# Reading a minibinder's interface with a zinc-finger protein

A phenylalanine sits on a strand of the target, with a second phenylalanine nearby and an aspartate in the loop between them. It marks our site on a zinc-finger double domain protein from an unclassified Caudoviricetes virus. The sequence used may be just one domain of that protein.

Target sequence: MKAKAEYSMSWCQDCKCWVPAKEIHCFDGFRVCTWCMEGVQHPEGSNFVYDPHHEQTQCIYCDSYDTTEQTPNWKTFKCNTCGEIFKIL

Starting binder sequence: SEMLRLVAGIGSPAVREQVRFIVYNLRKIAKLAPPSEARRIRRRFMRRFKRIVDDYKQGRISRAELRERLRQLFRAAARELEAVEARAAAQ

This is the structural model for those sequences.
């Protein structure tokens, strides 16, 4: 059986909040939300979850922090910089 | 910002996005560094940026080389921000 999950939320390394994944800007290993990129506040009423203790997973091959969890709780990640898929145990 | 205006006529979304990341790092430096240091850093990066863009507009470098030089300028700005953050944390 194949299981495929898609995360709709992604972590911004600047504000430390989980925001919609489509609002994350990525370049050269950096992941920053639209609002932090422009230096403005989150939309009124957004209530994005603040998670300052989140440790963004670092790619074990290229050291990029531009990684996306492939499935919740399975510790499998894709590095969007180098394209490798890896597991954290 | 002035950097974004200088590349607006190039018509490249990728170049514009790279410049947004440079501006982002310089904005953070301006918030954390002493004002005189922040002004010196901004002037240095603006001079380097203008030289790169002028080289492209005068045909001295290709679009591919423009993007590579802007990527290196971004990395320099990110390293500068890390240094500023480290000094602030040591206070």
């Amino acid at each position: 059986m194949k299981a495929k999950a898609e995360y709709s939320m992604s972590w911004c390394q600047d504000c430390k909040c989980w925001v919609p994944a489509k609002e994350i800007h990525c370049f050269d290993g950096f992941r920053v939300c639209t609002w932090c990129m422009e230096g403005v506040q989150h939309p009124e009423g957004s209530n994005f979850v603040y998670d300052p203790h989140h440790e963004q997973t670092q790619c074990i091959y290229c050291d990029s922090y531009d990684t996306t969890e492939q499935t919740p709780n399975w510790k499998t990640f894709k590095c969007n910089t180098c394209g490798e898929i890896f597991k954290i145990l | 910002s002035e950097m974004l205006r200088l590349v607006a006529g190039i018509g490249s979304p990728a170049v514009r996005e790279q410049v947004r990341f440079i501006v982002y790092n310089l904005r953070k430096i301006a918030k954390l560094a002493p004002p005189s240091e922040a002004r010196r850093i901004r002037r240095r990066f603006m001079r380097r940026f203008k030289r790169i863009v002028d080289d492209y507009k005068q045909g001295r470098i290709s679009r591919a080389e423009l993007r590579e030089r802007l990527r290196q300028l971004f990395r320099a700005a990110a390293r500068e921000l890390e240094a500023v953050e480290a000094r602030a944390a040591a206070q």

The 91-residue binder meets the target with helices 2 and 4. Each step makes one or two substitutions in the parent, the best design so far, and is judged against it. All structures and effects come from comparing computer predictions of the complex, and none is measured.

## 1. What does F to M at position 21 do?

Predicted affinity falls sharply. In the parent, F21 on helix 2 lies against target H25, C26, F27, F30 and M37. With methionine, no reliable pose emerges. Both side chains are hydrophobic, so the patch probably needs the breadth and rigidity of a ring. The parent keeps F21.

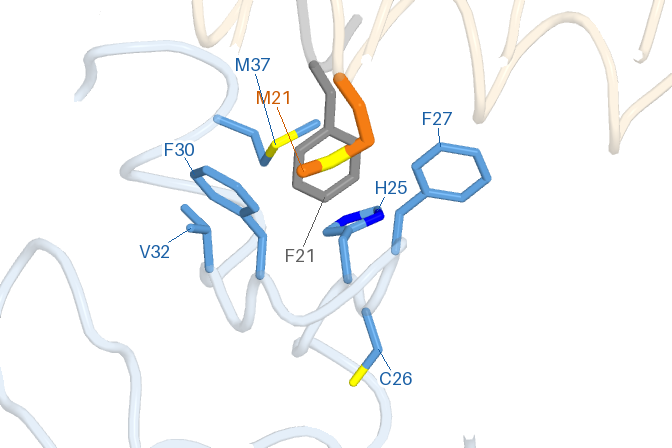
F to M at position 21, with the old side chain in gray, the new one in orange, and target residues including H25, F27, F30 and M37 in blue. These views use one predicted model apiece and draw its polar contacts as dashes; only those that persist from model to model count as bonds in the text.

## 2. How does R to W at position 20 fare?

This substitution is expected to enhance affinity. R20, on helix 2, forms a salt bridge with target E38. Tryptophan gives that up but hydrogen-bonds to E38 and rests against target H25, M37 and E38. Its indole seems to suit the spot by offering both a broad face and a hydrogen-bond donor. W20 joins the parent.

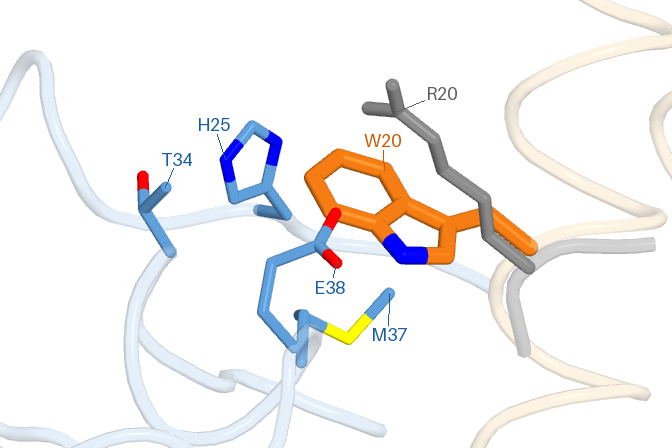
R to W at position 20, beside target H25, M37 and E38.

## 3. And W to L at position 20?

The variant is a poorer predicted binder. Leucine only grazes target H25 and M37 and loses the hydrogen bond to E38, which suggests that hydrophobicity alone is insufficient here. W20 stays.

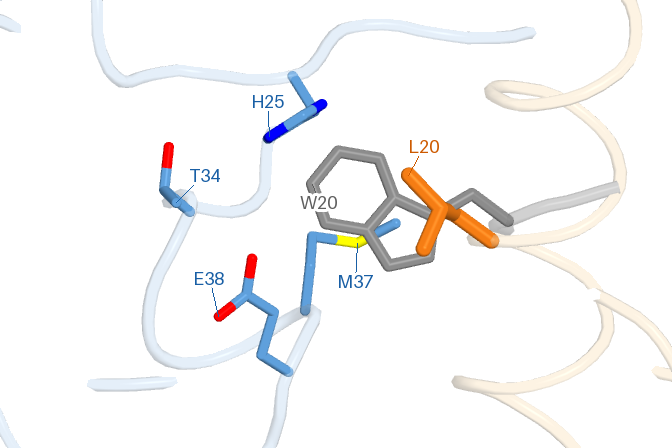
W to L at position 20, beside target H25, M37 and E38.

## 4. What follows from Y to P at position 24 with R to E at position 71?

Predicted binding is far weaker, and the pose becomes uncertain. The parent's Y24 hydrogen-bonds to target D14 and covers F30, V32, C36 and M37. Its R71, on helix 4, lies on target F27 and pairs with D28. Proline may disrupt helix 2, and glutamate may repel D28, but their effects cannot be separated. Neither is kept.

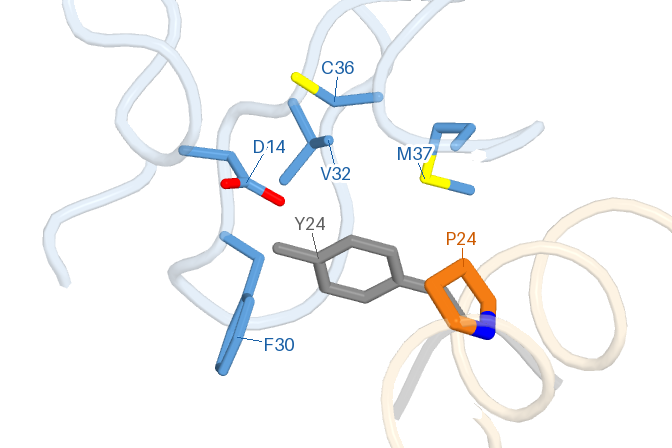
Y to P at position 24, laid onto the parent's pose near target D14, V32, C36 and M37.

## 5. What about A to L at position 78?

Predicted affinity is essentially unchanged. Alanine and leucine both touch target F30 from helix 4. Binder R75 gains a hydrogen bond to the backbone of target D28, but neither that nor the added bulk brings a clear benefit. The parent retains A78.

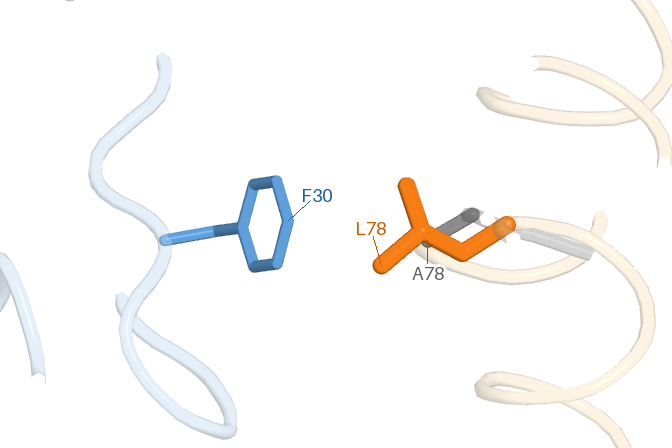
A to L at position 78, next to target F30.

## 6. What happens with R to Q at both positions 71 and 75?

The pair is expected to hurt affinity badly. Both arginines form salt bridges with target D28. Q71 manages a hydrogen bond to it but no longer leans on target F27, while Q75 hardly reaches D28. Binder F21 also loses touch with target C26. Neutral amides appear to be poor replacements for positive charge here, and both arginines remain.

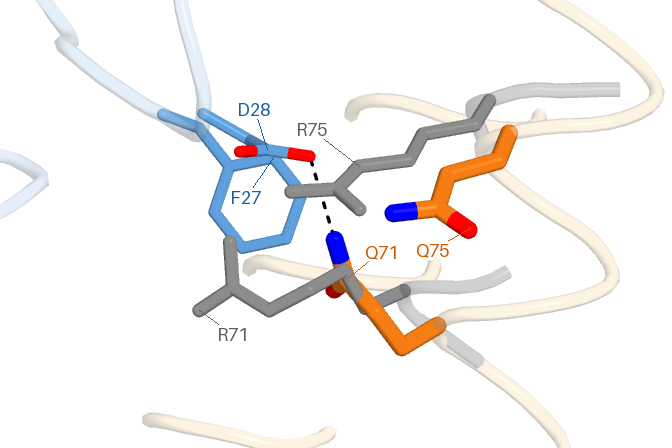
R to Q at positions 71 and 75, near target F27 and D28.

## 7. How do R to I at position 71 and F to L at position 74 fare?

Together they give a much poorer predicted binder, with no dependable pose. The parent's F74, on helix 4, nestles against target F27, D28 and F30. Leucine removes that ring while isoleucine removes a charge beside D28, and either loss could matter. The parent stands.

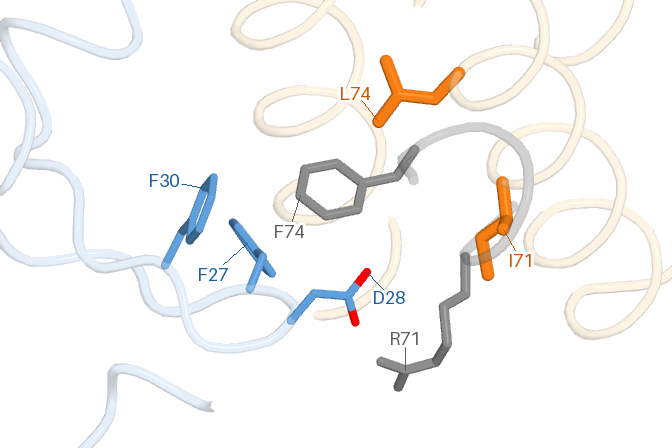
R to I at position 71 and F to L at position 74, near target F27, D28 and F30.

## 8. What comes of E to N at position 17 with A to V at position 78?

Predicted affinity rises. In this parent, E17 on helix 2 only brushes target H25 and C26, whereas the shorter asparagine hydrogen-bonds to the backbone of C26. Valine, like alanine, touches target F30. The new bond is a plausible cause, though neither substitution is tested alone. Both are carried forward.

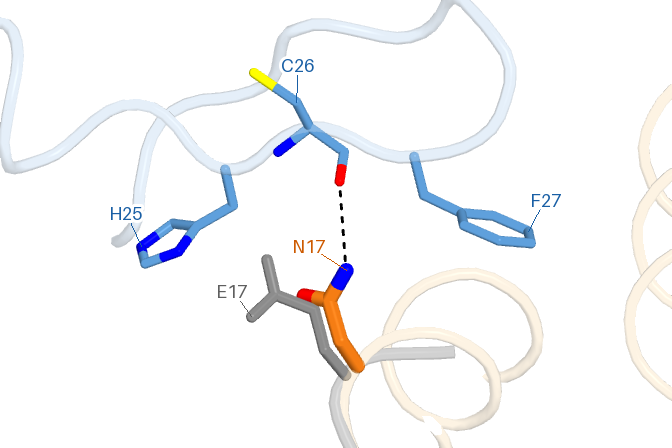
E to N at position 17, beside target H25, C26 and F27.

## 9. What of Q to Y at position 18 with R to P at position 27?

Predicted binding weakens greatly, leaving no trustworthy pose. On the parent's helix 2, Q18 rests on target F27, and R27 hydrogen-bonds to the backbone of target C36. Proline cannot supply that bond and tends to break helices, making it a likely culprit, although tyrosine may contribute. Both are discarded.

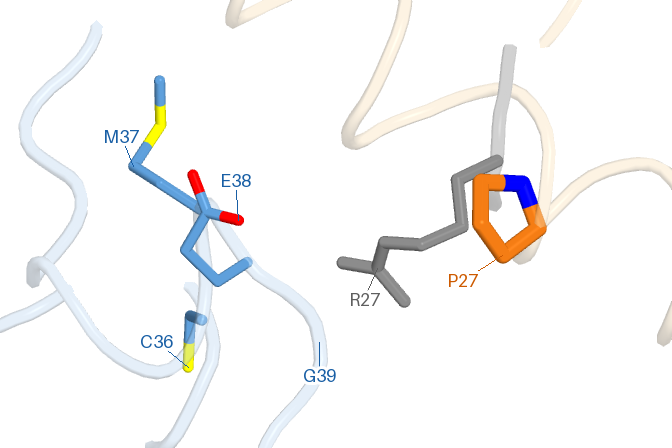
R to P at position 27, laid onto the parent's pose near target C36, M37 and E38.

## 10. What do R to N at position 71 and F to R at position 74 do?

They are expected to reduce affinity severely, and the binder finds no convincing placement. Asparagine cannot keep the salt bridge from R71 to target D28. The new arginine offers charge nearby, but takes away the ring that meets target F27 and F30. Charge and ring apparently cannot be rearranged this way, so the parent is unchanged.

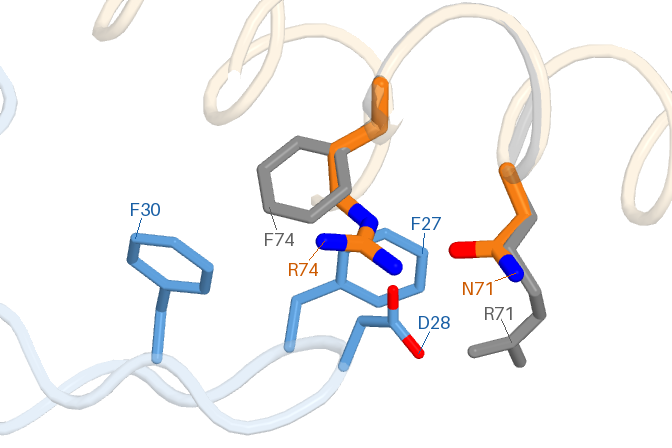
R to N at position 71 and F to R at position 74, laid onto the parent's pose near target F27, D28 and F30.

## 11. How does Y to T at position 24 fare?

Predicted affinity falls steeply. Threonine touches target M37 and hydrogen-bonds to its backbone, but loses tyrosine's bond to target D14 and its contact with V32 and C36. Both residues carry a hydroxyl, so the ring's reach and surface probably make the difference. Y24 stays.

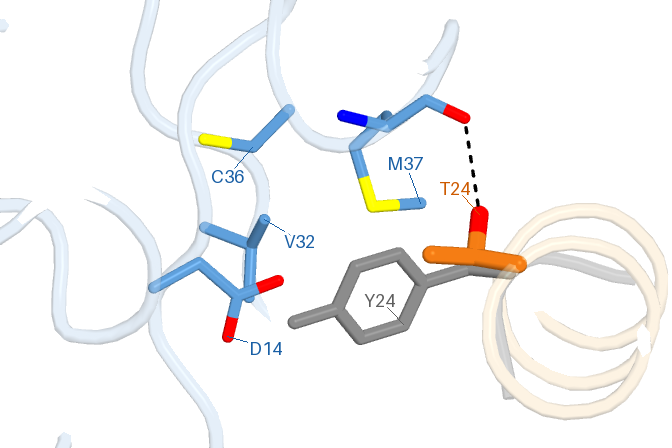
Y to T at position 24, among target D14, V32, C36 and M37.

## 12. What happens with N to L at position 25 and D to A at position 55?

The result is a better predicted binder. N25, on helix 2, has no consistent contact with the target, but leucine settles against target F30. Position 55, on helix 3, makes no lasting contact in either form. The added hydrophobic contact is the likelier explanation, though an indirect effect of alanine remains possible. Both enter the parent.

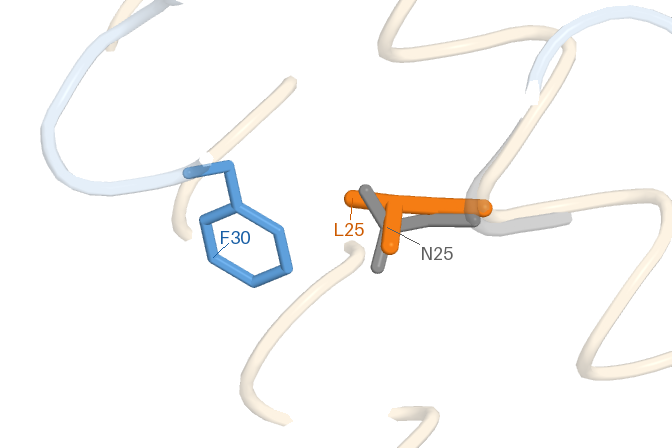
N to L at position 25, next to target F30.

## 13. What about W to F at position 20 with R to I at position 71?

Predicted binding is weaker. F20 still lies against target H25, M37 and E38 but cannot hydrogen-bond to E38. I71 keeps contact with target F27 but loses the salt bridge to D28. Each preserves some packing while shedding a polar interaction, and either could account for the decline. Neither is adopted.

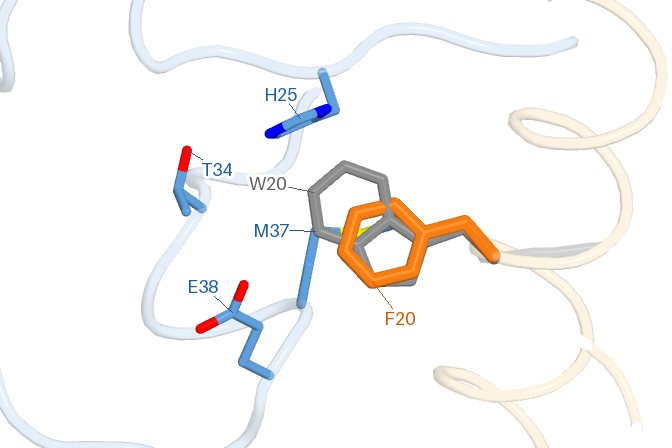
W to F at position 20, beside target H25, M37 and E38.

## 14. What follows from F to Y at position 21 with R to W at position 27?

This pair is expected to hurt affinity greatly, and no clear pose is found. The parent's F21 now contacts target V32 as well, and its R27 touches target E38 and bonds to the backbone of M37. A hydroxyl may fit badly in the snug patch around F21, or tryptophan may disturb the contacts made by R27. The parent stands.

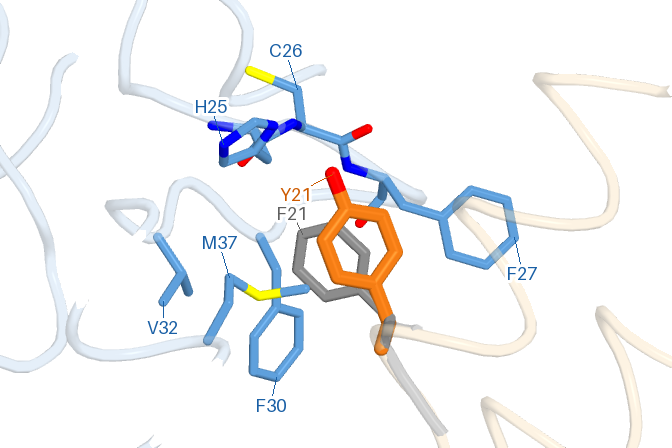
F to Y at position 21, laid onto the parent's pose among target H25, F27, F30, V32 and M37.

## 15. What does W to R at position 20 do in this parent?

It is expected to reduce affinity. Arginine restores the salt bridge with target E38 and touches M37, but loses contact with H25. As in step 2, broad packing plus a hydrogen bond seems worth more than the charge pair. W20 remains.

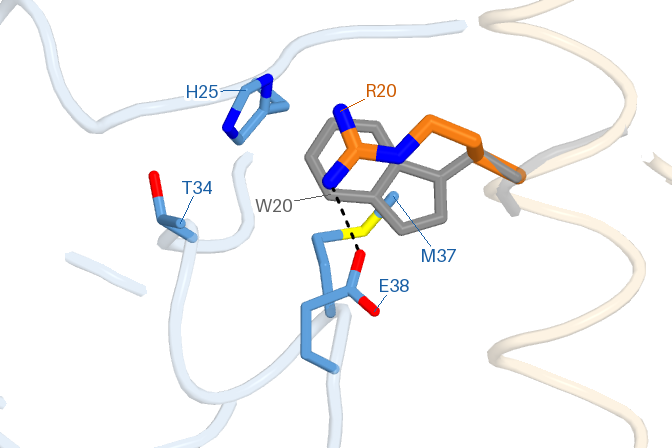
W to R at position 20, beside target H25, M37 and E38.

## 16. How do F to L at position 21 and R to M at position 75 fare?

Predicted affinity falls a long way, with no credible pose. Leucine removes the ring from the center of the interface, and methionine cannot form the salt bridge from R75 to target D28. The loss echoes steps 1 and 6, but cannot be assigned to one substitution. Neither is kept.

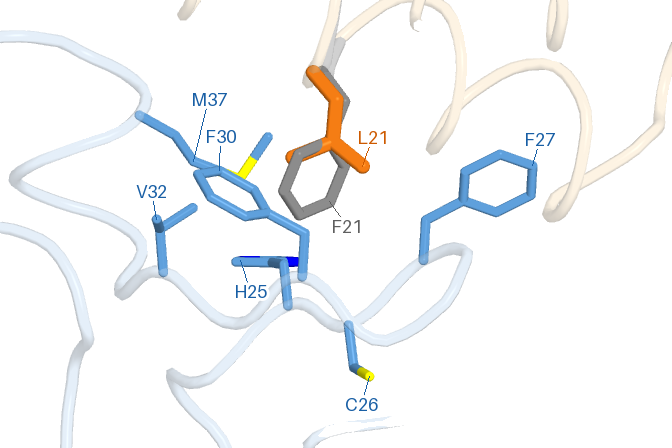
F to L at position 21, among target H25, F27, F30, V32 and M37.

## What this target wants from a binder

The best design comes from step 12 and carries N17, W20, L25, A55 and V78. Its interface is confidently modelled, and its predicted binding is far stronger than that of the starting design.

Best binder sequence: SEMLRLVAGIGSPAVRNQVWFIVYLLRKIAKLAPPSEARRIRRRFMRRFKRIVDAYKQGRISRAELRERLRQLFRAAVRELEAVEARAAAQ

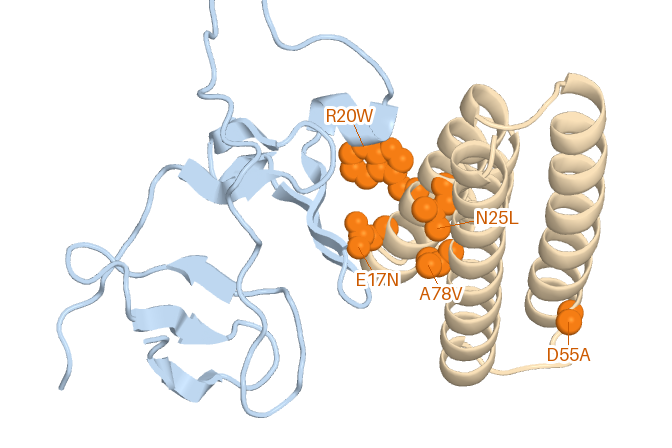
The whole final complex, with the target in pale blue, the binder in pale orange, and side chains that differ from the start as orange spheres.

The predictions favor an aromatic core on helix 2. Phenylalanine at position 21 covers the patch around target F27, F30 and M37. Tyrosine at 24 reaches across hydrophobic surface to target D14, and tryptophan at 20 lies on target H25 and M37 while bonding to E38. Each of these positions has direct support from a single substitution.

Evidence for the rest comes from paired substitutions. On helix 4, the predictions favor arginines at 71 and 75 beside target D28, with phenylalanine at 74 against target F27 and F30. At the edges, they favor asparagine at 17 and arginine at 27 for bonds to the target's backbone, and modest hydrophobic side chains at 25 and 78 beside target F30. Binder K28 pairs with target D14, but its contribution is untested.

The predictions argue against replacing the core rings with smaller or more flexible side chains, removing positive charge near target D28, and putting proline into helix 2.